Side-chain edits to a minibinder against a Paenibacillus DUF2508 domain-containing protein

The target, a DUF2508 domain-containing protein from Paenibacillus (possibly a single domain of it), has the sequence: MQDDDFSVSNDYILWLEKEISDYEKELIDDPDNASLKGRVSGLKRALLIYRMLLKSKNVVHPVSIEID

The starting binder, a 77-residue minibinder, has the sequence: SLERILRRFEKLLKDPRARRIARDVVRRVRQATSLFEAFAAINEGASRIEEEVDDPDDGLNFYDFAFAVFDEVAANN

Here is the predicted structure of the unmutated complex.
């Protein structure tokens, strides 16, 4: 249907997921690092917000979106 | 299912406040009448975790919980 593999939105998600994965691997070697845990949490929050925004923009057809 | 997700992550959240926030998120998502309301519930839960819970492990686990809830909601429109 769509060619999502080439979209900038999908590339951004993959980049954030890669960053999160890389930092989580660092946490394996330094598991009590609160600063690193905070960094991962911040990236996860950004990713969550971005995915919710994309889904909201892409759920259009049933209506012009009945938003309360 | 949202109930299975909640049961899984309640075991990982150490602070009772984090567990209460997670339960409130699931309740609000189940009551939501639009995708916007469901996502608002997830986002408000994340904000409460950031404001009320100091344990960094609960922070990490809450976002994993939030992703799981998001995936469930998104899969069902």
């Amino acid at each position: 249907m769509q060619d999502d593999d080439f979209s900038v939105s999908n590339d951004y998600i993959l980049w954030l997921e890669k960053e999160i994965s890389d930092y989580e691997k660092e946490l394996i070697d330094d598991p009590d690092n609160a600063s690193l845990k905070g960094r991962v949490s911040g990236l996860k929050r950004a990713l969550l917000i971005y995915r919710m925004l994309l889904k909201s923009k892409n759920v259009v057809h049933p209506v012009s979106i009945e938003i309360d | 299912s949202l109930e299975r997700i909640l049961r899984r992550f309640e075991k990982l959240l150490k602070d009772p406040r984090a567990r209460r926030i997670a339960r409130d998120v699931v309740r609000r998502v189940r009551q939501a009448t639009s995708l916007f309301e469901a996502f608002a519930a997830i986002n408000e839960g994340a904000s409460r975790i950031e404001e009320e819970v100091d344990d960094p492990d609960d922070g990490l686990n809450f976002y994993d919980f939030a992703f799981a809830v998001f995936d469930e909601v998104a899969a069902n429109n």

The site is a helical stretch of the target running from Lys37 to Lys55, where hydrophobic Val40, Leu47, Leu48 and Met52 lie among basic Lys37, Lys44, Arg45, Arg51 and Lys55. The starting binder covers it with its third and fourth helices, and its Asp57, Asp64 and Asp71 form salt bridges with target Lys37, Lys44 and Arg51, respectively. All structures here are models, and every verdict on whether an edit helps, harms or leaves binding alone comes from computation, not experiment. Each design is made from, and compared with, the parent sequence, meaning the best one so far. Edits always refer to binder residues.

The first design, Leu60Ile in helix 4, is predicted to leave binding about the same. Leucine rests against target Lys37, Val40 and Ser41. Isoleucine keeps the first two contacts, and binder Asp57 settles closer against target Lys37. The two aliphatic side chains appear to serve this spot equally well, and the parent sequence stays.

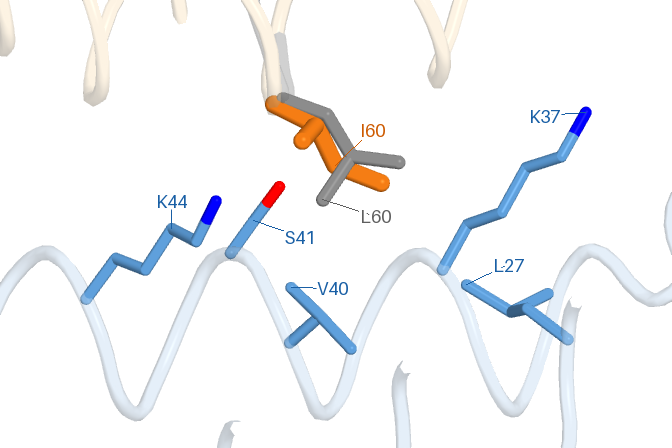
Leu60Ile beside target Leu27, Lys37, Val40, Ser41 and Lys44, with the old side chain gray, the new one orange and target residues blue. These views use one predicted model apiece and draw its polar contacts as dashes; a bond that most other predictions lack is treated as absent in the text.

Ile42Val in helix 3, with Tyr63Phe and Asp64Glu in helix 4, has a strongly negative predicted effect. In the parent sequence, Ile42 touches target Leu48 and Met52, Tyr63 spans target Ser41, Lys44, Arg45 and Leu48, and Asp64 pairs with target Lys44. The edited binder cannot be placed reliably, so its contacts are unknown. Each edit is chemically conservative, but all fall within the interface and none can be singled out. They are discarded.

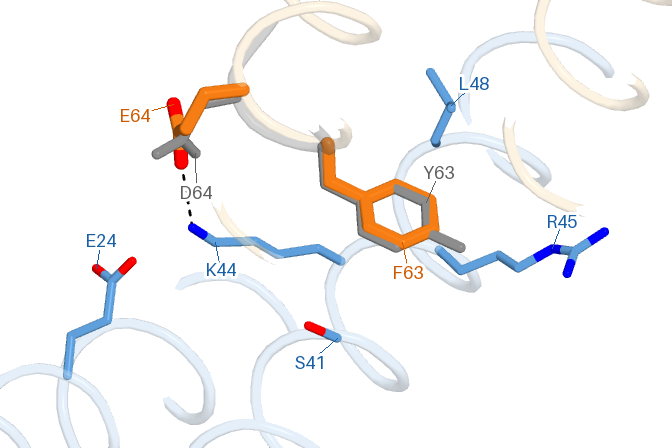
Tyr63Phe and Asp64Glu with target Glu24, Ser41, Lys44, Arg45 and Leu48.

Gly59His, in helix 4, is predicted to strengthen binding. Both glycine and histidine only graze target Ser41, and binder Tyr63 loses its contact with target Leu48, so the contacts do not explain the gain. One possibility is that replacing flexible glycine steadies the helix. This design becomes the parent sequence.

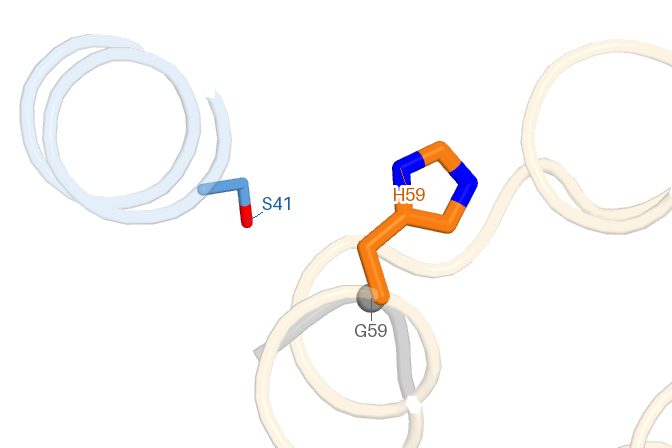
Gly59His next to target Ser41.

With Arg30Leu, Ala32Met and Ser47Glu together, predicted binding is essentially unchanged. Position 30 in helix 2 and position 32 in the following loop have no lasting contact with the target before or after. In helix 3, Ser47 hydrogen-bonds to target Arg45, whereas glutamate only brushes it despite the complementary charge. The hydrogen bond seems dispensable in this combination, and the edits are not kept.

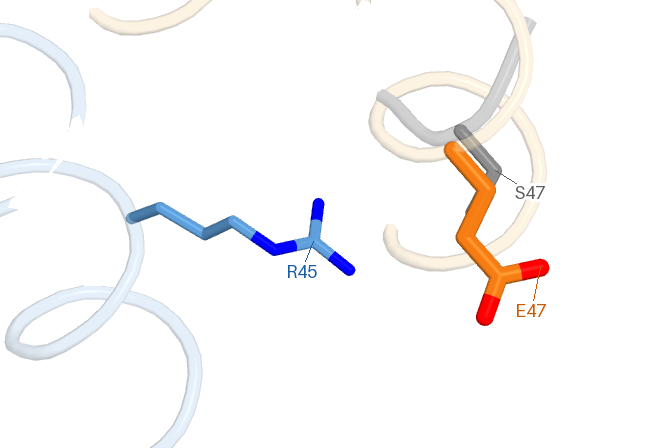
Ser47Glu next to target Arg45.

Ala46Leu, in helix 3, is predicted to weaken binding. Alanine barely reaches target Arg45, while leucine lies against both Arg45 and Leu48 of the target. Binder Val29, Phe70 and Asn77 also gain contacts, with target Ile67, Leu48 and the Glu66 backbone, respectively. The added contacts do not account for a loss, although the larger side chain may nudge the helices into a less favorable fit. Alanine is retained.

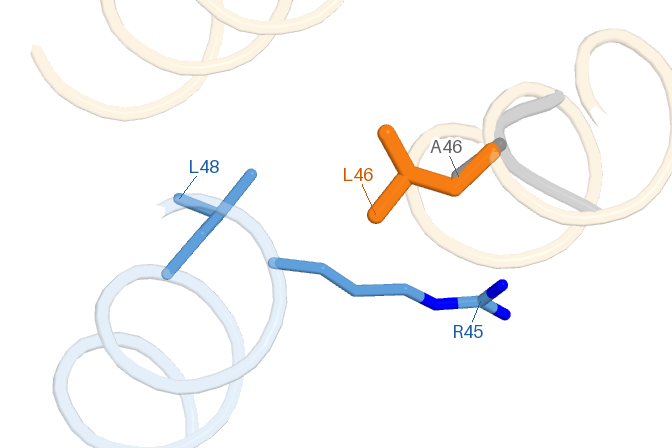
Ala46Leu with target Arg45 and Leu48.

For Phe39Trp, also in helix 3, the predicted effect is large and negative. Phenylalanine sits against target Met52 and Lys55. Tryptophan keeps both and adds hydrogen bonds to the target's Met52 backbone and Ser56, while binder Leu35 picks up target Ile65. Again the contacts alone would suggest a gain. The bulkier, partly polar indole may be hard to accommodate here, and Phe39 stays.

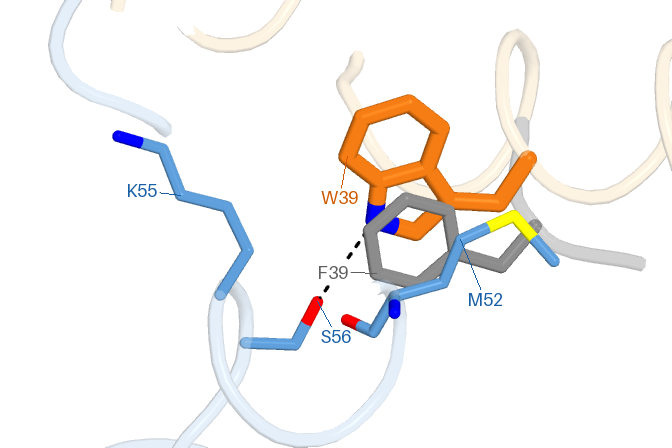
Phe39Trp with target Met52, Lys55 and Ser56.

Leu60Phe is predicted to weaken binding greatly. The ring keeps target Val40 and reaches target Lys44, but gives up the contacts leucine makes with target Lys37 and Ser41. Since isoleucine is tolerated, the likely difficulty is size and shape: a rigid aromatic ring may not fit where a compact aliphatic group does. The edit is dropped.

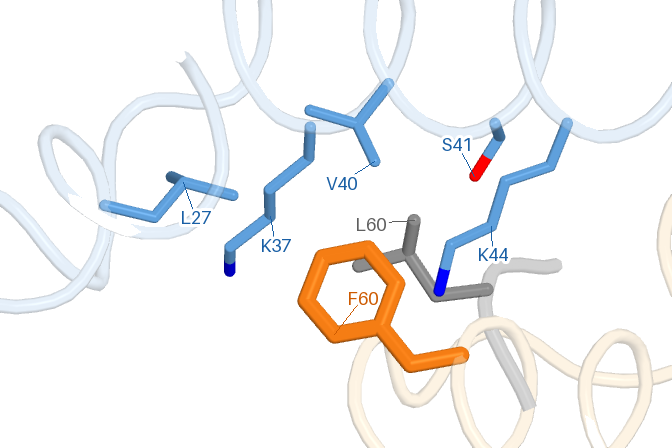
Leu60Phe among target Leu27, Lys37, Val40, Ser41 and Lys44.

Combining Glu3Ile, Ala32Glu and Leu60Gln has a sharply negative predicted effect. Position 3 in helix 1 and loop position 32 stay clear of the target. Glutamine at 60 only skims target Leu27, Lys37, Val40, Ser41 and Lys44, in place of leucine's firm contacts. A polar amide over this partly hydrophobic patch is a plausible cause, although the other two edits could affect the binder's fold. None is carried forward.

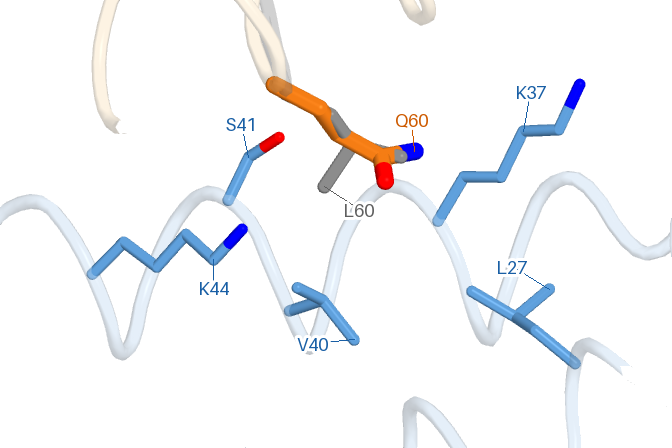
Leu60Gln among target Leu27, Lys37, Val40, Ser41 and Lys44.

The predicted effect of Phe67Thr, in helix 4, is positive. Phenylalanine lies across target Lys44, Leu47 and Leu48, whereas threonine makes only glancing contact with target Leu48 and Arg51. Meanwhile, binder Phe70 comes to rest on target Leu48. Removing one ring may let the helix seat more comfortably, with a neighboring ring covering the leucine. Thr67 joins His59 in the parent sequence.

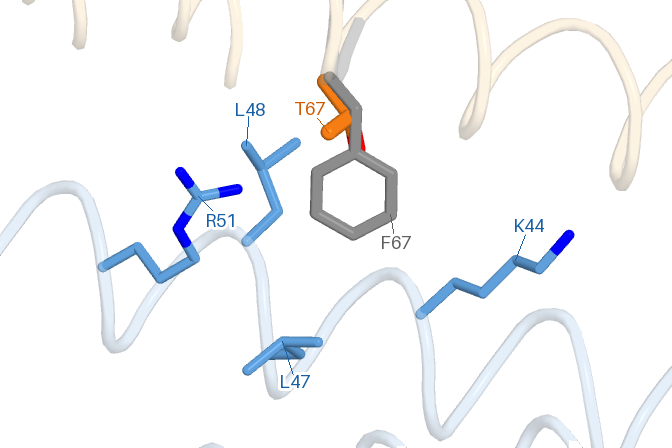
Phe67Thr with target Lys44, Leu47, Leu48 and Arg51.

Phe36Gln, Leu60Ile and Tyr63Val are together predicted to strengthen binding. Position 36 in helix 3 does not engage the target in either form. Ile60 keeps leucine's contacts with target Lys37, Val40 and Ser41, and Val63 keeps tyrosine's with target Ser41, Lys44 and Arg45. Binder Ala46 now meets target Arg45, and binder Asp64 lies against target Lys44, which suggests a closer approach once the tyrosine ring is gone. Leu60Ile was neutral on an earlier parent sequence, but no design separates the three edits here, so they share the credit. All enter the parent sequence.

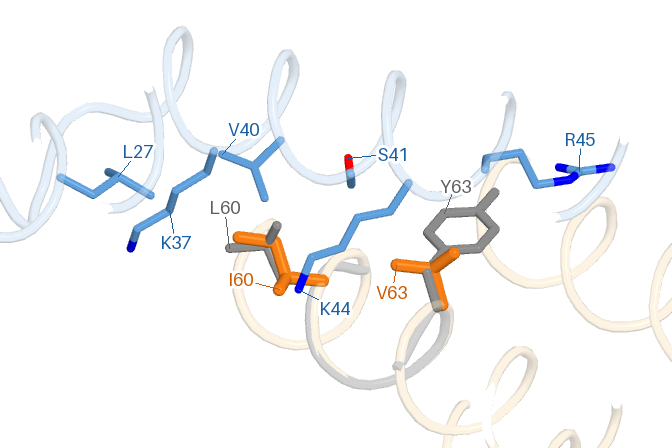
Leu60Ile and Tyr63Val with target Leu27, Lys37, Val40, Ser41, Lys44 and Arg45, the old binder superimposed on the new pose.

Arg30Lys, in helix 2, makes no appreciable difference to predicted binding. Arginine by now grazes target Asp68, and lysine makes no persistent contact. The charge is preserved and the lost contact is marginal, which fits a peripheral role. Arg30 remains.

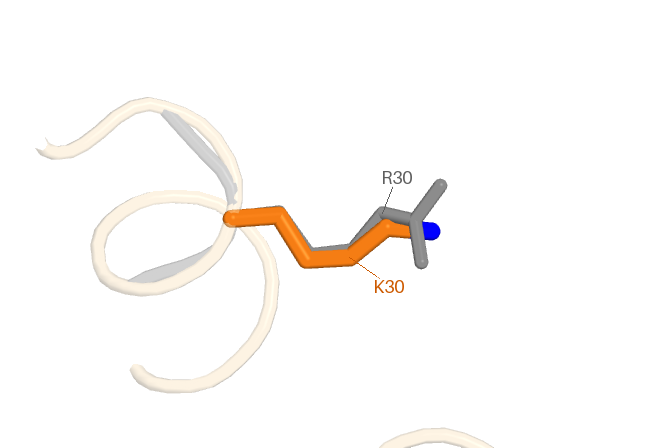
Arg30Lys, with the old binder superimposed on the new pose and no target residue near enough to draw.

Asp71Glu, in helix 4, has a neutral predicted effect. Both acids form a salt bridge with target Arg51, whose long, flexible side chain can presumably adjust to the extra methylene. The parent sequence keeps aspartate.

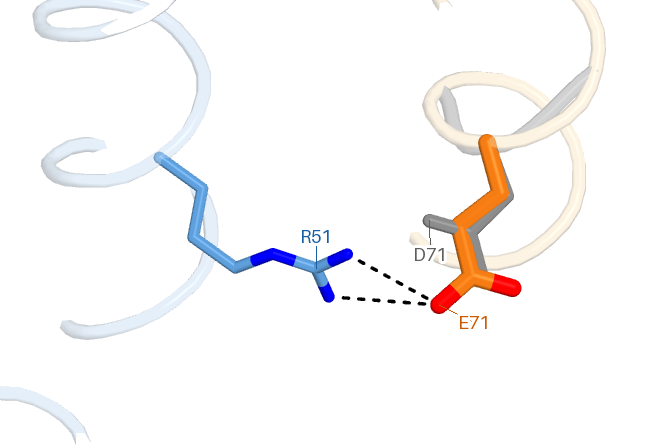
Asp71Glu next to target Arg51.

The design with Ser1Asn, Pro56Trp and Ile60Tyr is predicted to weaken binding severely. At the N-terminus, asparagine loses serine's contact with target Asp68. In helix 4, Trp56 touches target Gly38 where proline touched target Lys37. Tyr60 hydrogen-bonds to target Glu24 and contacts target Leu27 and Val40, but leaves target Lys37 and Ser41. Binder Asn43 gains target Met52, while binder Val63 and Asp64 lose packing with target Ser41 and Lys44, respectively. Two large rings may pry this end of the helix away, in keeping with Leu60Phe, though the edits cannot be separated. All are discarded.

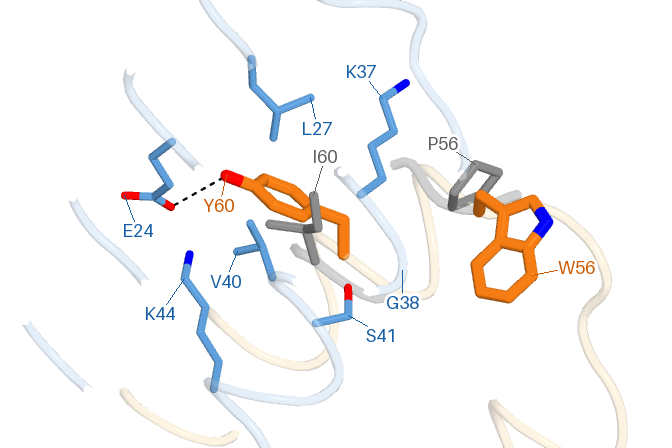
Ile60Tyr and Pro56Trp with target Glu24, Leu27, Lys37, Gly38, Val40, Ser41 and Lys44.

Pro56Asp is predicted to leave binding much as it is. Aspartate lies against target Lys37, as proline does, without forming a salt bridge, and binder Val63 loses target Ser41. Binder Asp57 already pairs with that lysine, so a second acid may have little to add. Proline is kept.

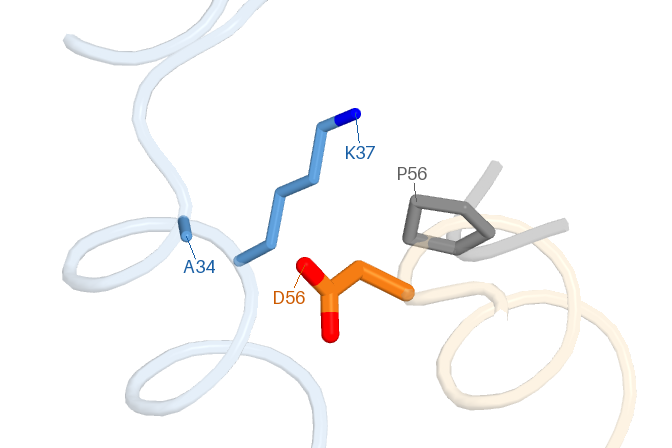
Pro56Asp with target Ala34 and Lys37.

For Lys11Pro, Ala68Asp and Asn76Gln, the predicted effect is negligible. Binder positions 11 in helix 1 and 68 in helix 4 remain off the interface. Near the C-terminus, Asn76 touches target Glu66 and hydrogen-bonds to its backbone, whereas glutamine only brushes target Ile65. Binder Glu50 gains a salt bridge with target Arg45, which may offset that loss. The parent sequence is unchanged.

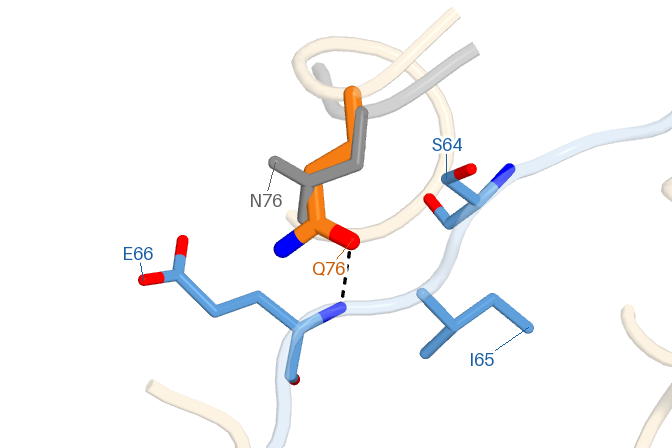
Asn76Gln with target Ser64, Ile65 and Glu66.

Glu72Tyr, in helix 4, is predicted neither to strengthen nor to weaken binding noticeably. Glutamate lies near the like charge of target Asp68, and tyrosine removes that pairing while scarcely touching the aspartate. Any repulsion from this probably mobile chain end seems minor, and the edit is not adopted.

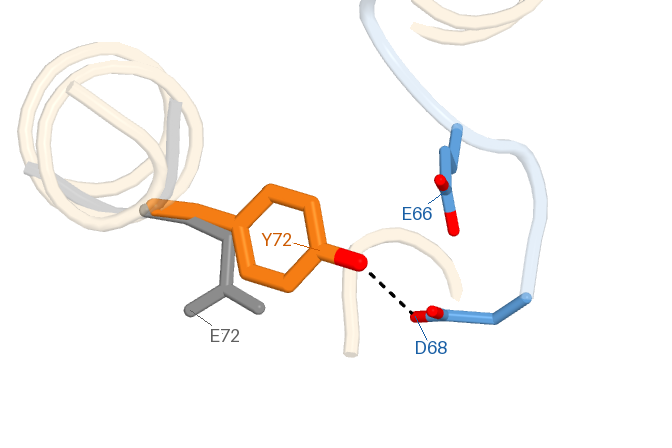
Glu72Tyr with target Glu66 and Asp68.

The best design overall carries Phe36Gln, Gly59His, Leu60Ile, Tyr63Val and Phe67Thr. Its interface is modelled with confidence, and it is predicted to bind far more strongly than the starting binder. Its sequence is: SLERILRRFEKLLKDPRARRIARDVVRRVRQATSLQEAFAAINEGASRIEEEVDDPDDHINFVDFATAVFDEVAANN

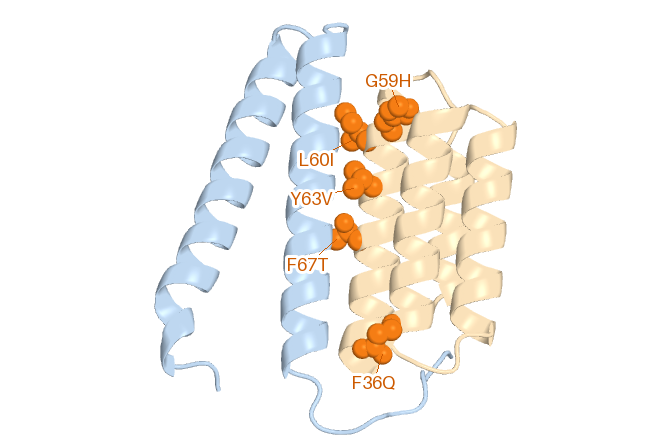
The final complex, with the target pale blue, the binder pale orange and side chains that differ from the start shown as orange spheres.

The predictions favor a binder that covers the target's hydrophobic patches with closely fitting side chains and meets its basic residues with acids. Binder Phe39, Ile42 and Phe70 gather around target Met52, with Phe70 also covering target Leu48, Arg51 and Lys55. Position 60 suits leucine or isoleucine over target Lys37, Val40 and Ser41. Asp57, Asp64 and either acid at 71 pair with target Lys37, Lys44 and Arg51. Smaller side chains fare well along the middle of helix 4, namely threonine at 67 and, as part of a combined edit, valine at 63, while histidine is preferred to glycine at 59. The main thing to avoid is extra bulk at tryptophan 39, leucine 46 or an aromatic 60, even where it adds contacts, and a polar residue at 60 is also suspect. Edits near the target's C-terminal loop, at binder positions 30, 72 and 76, offer no predicted gain in the designs tried.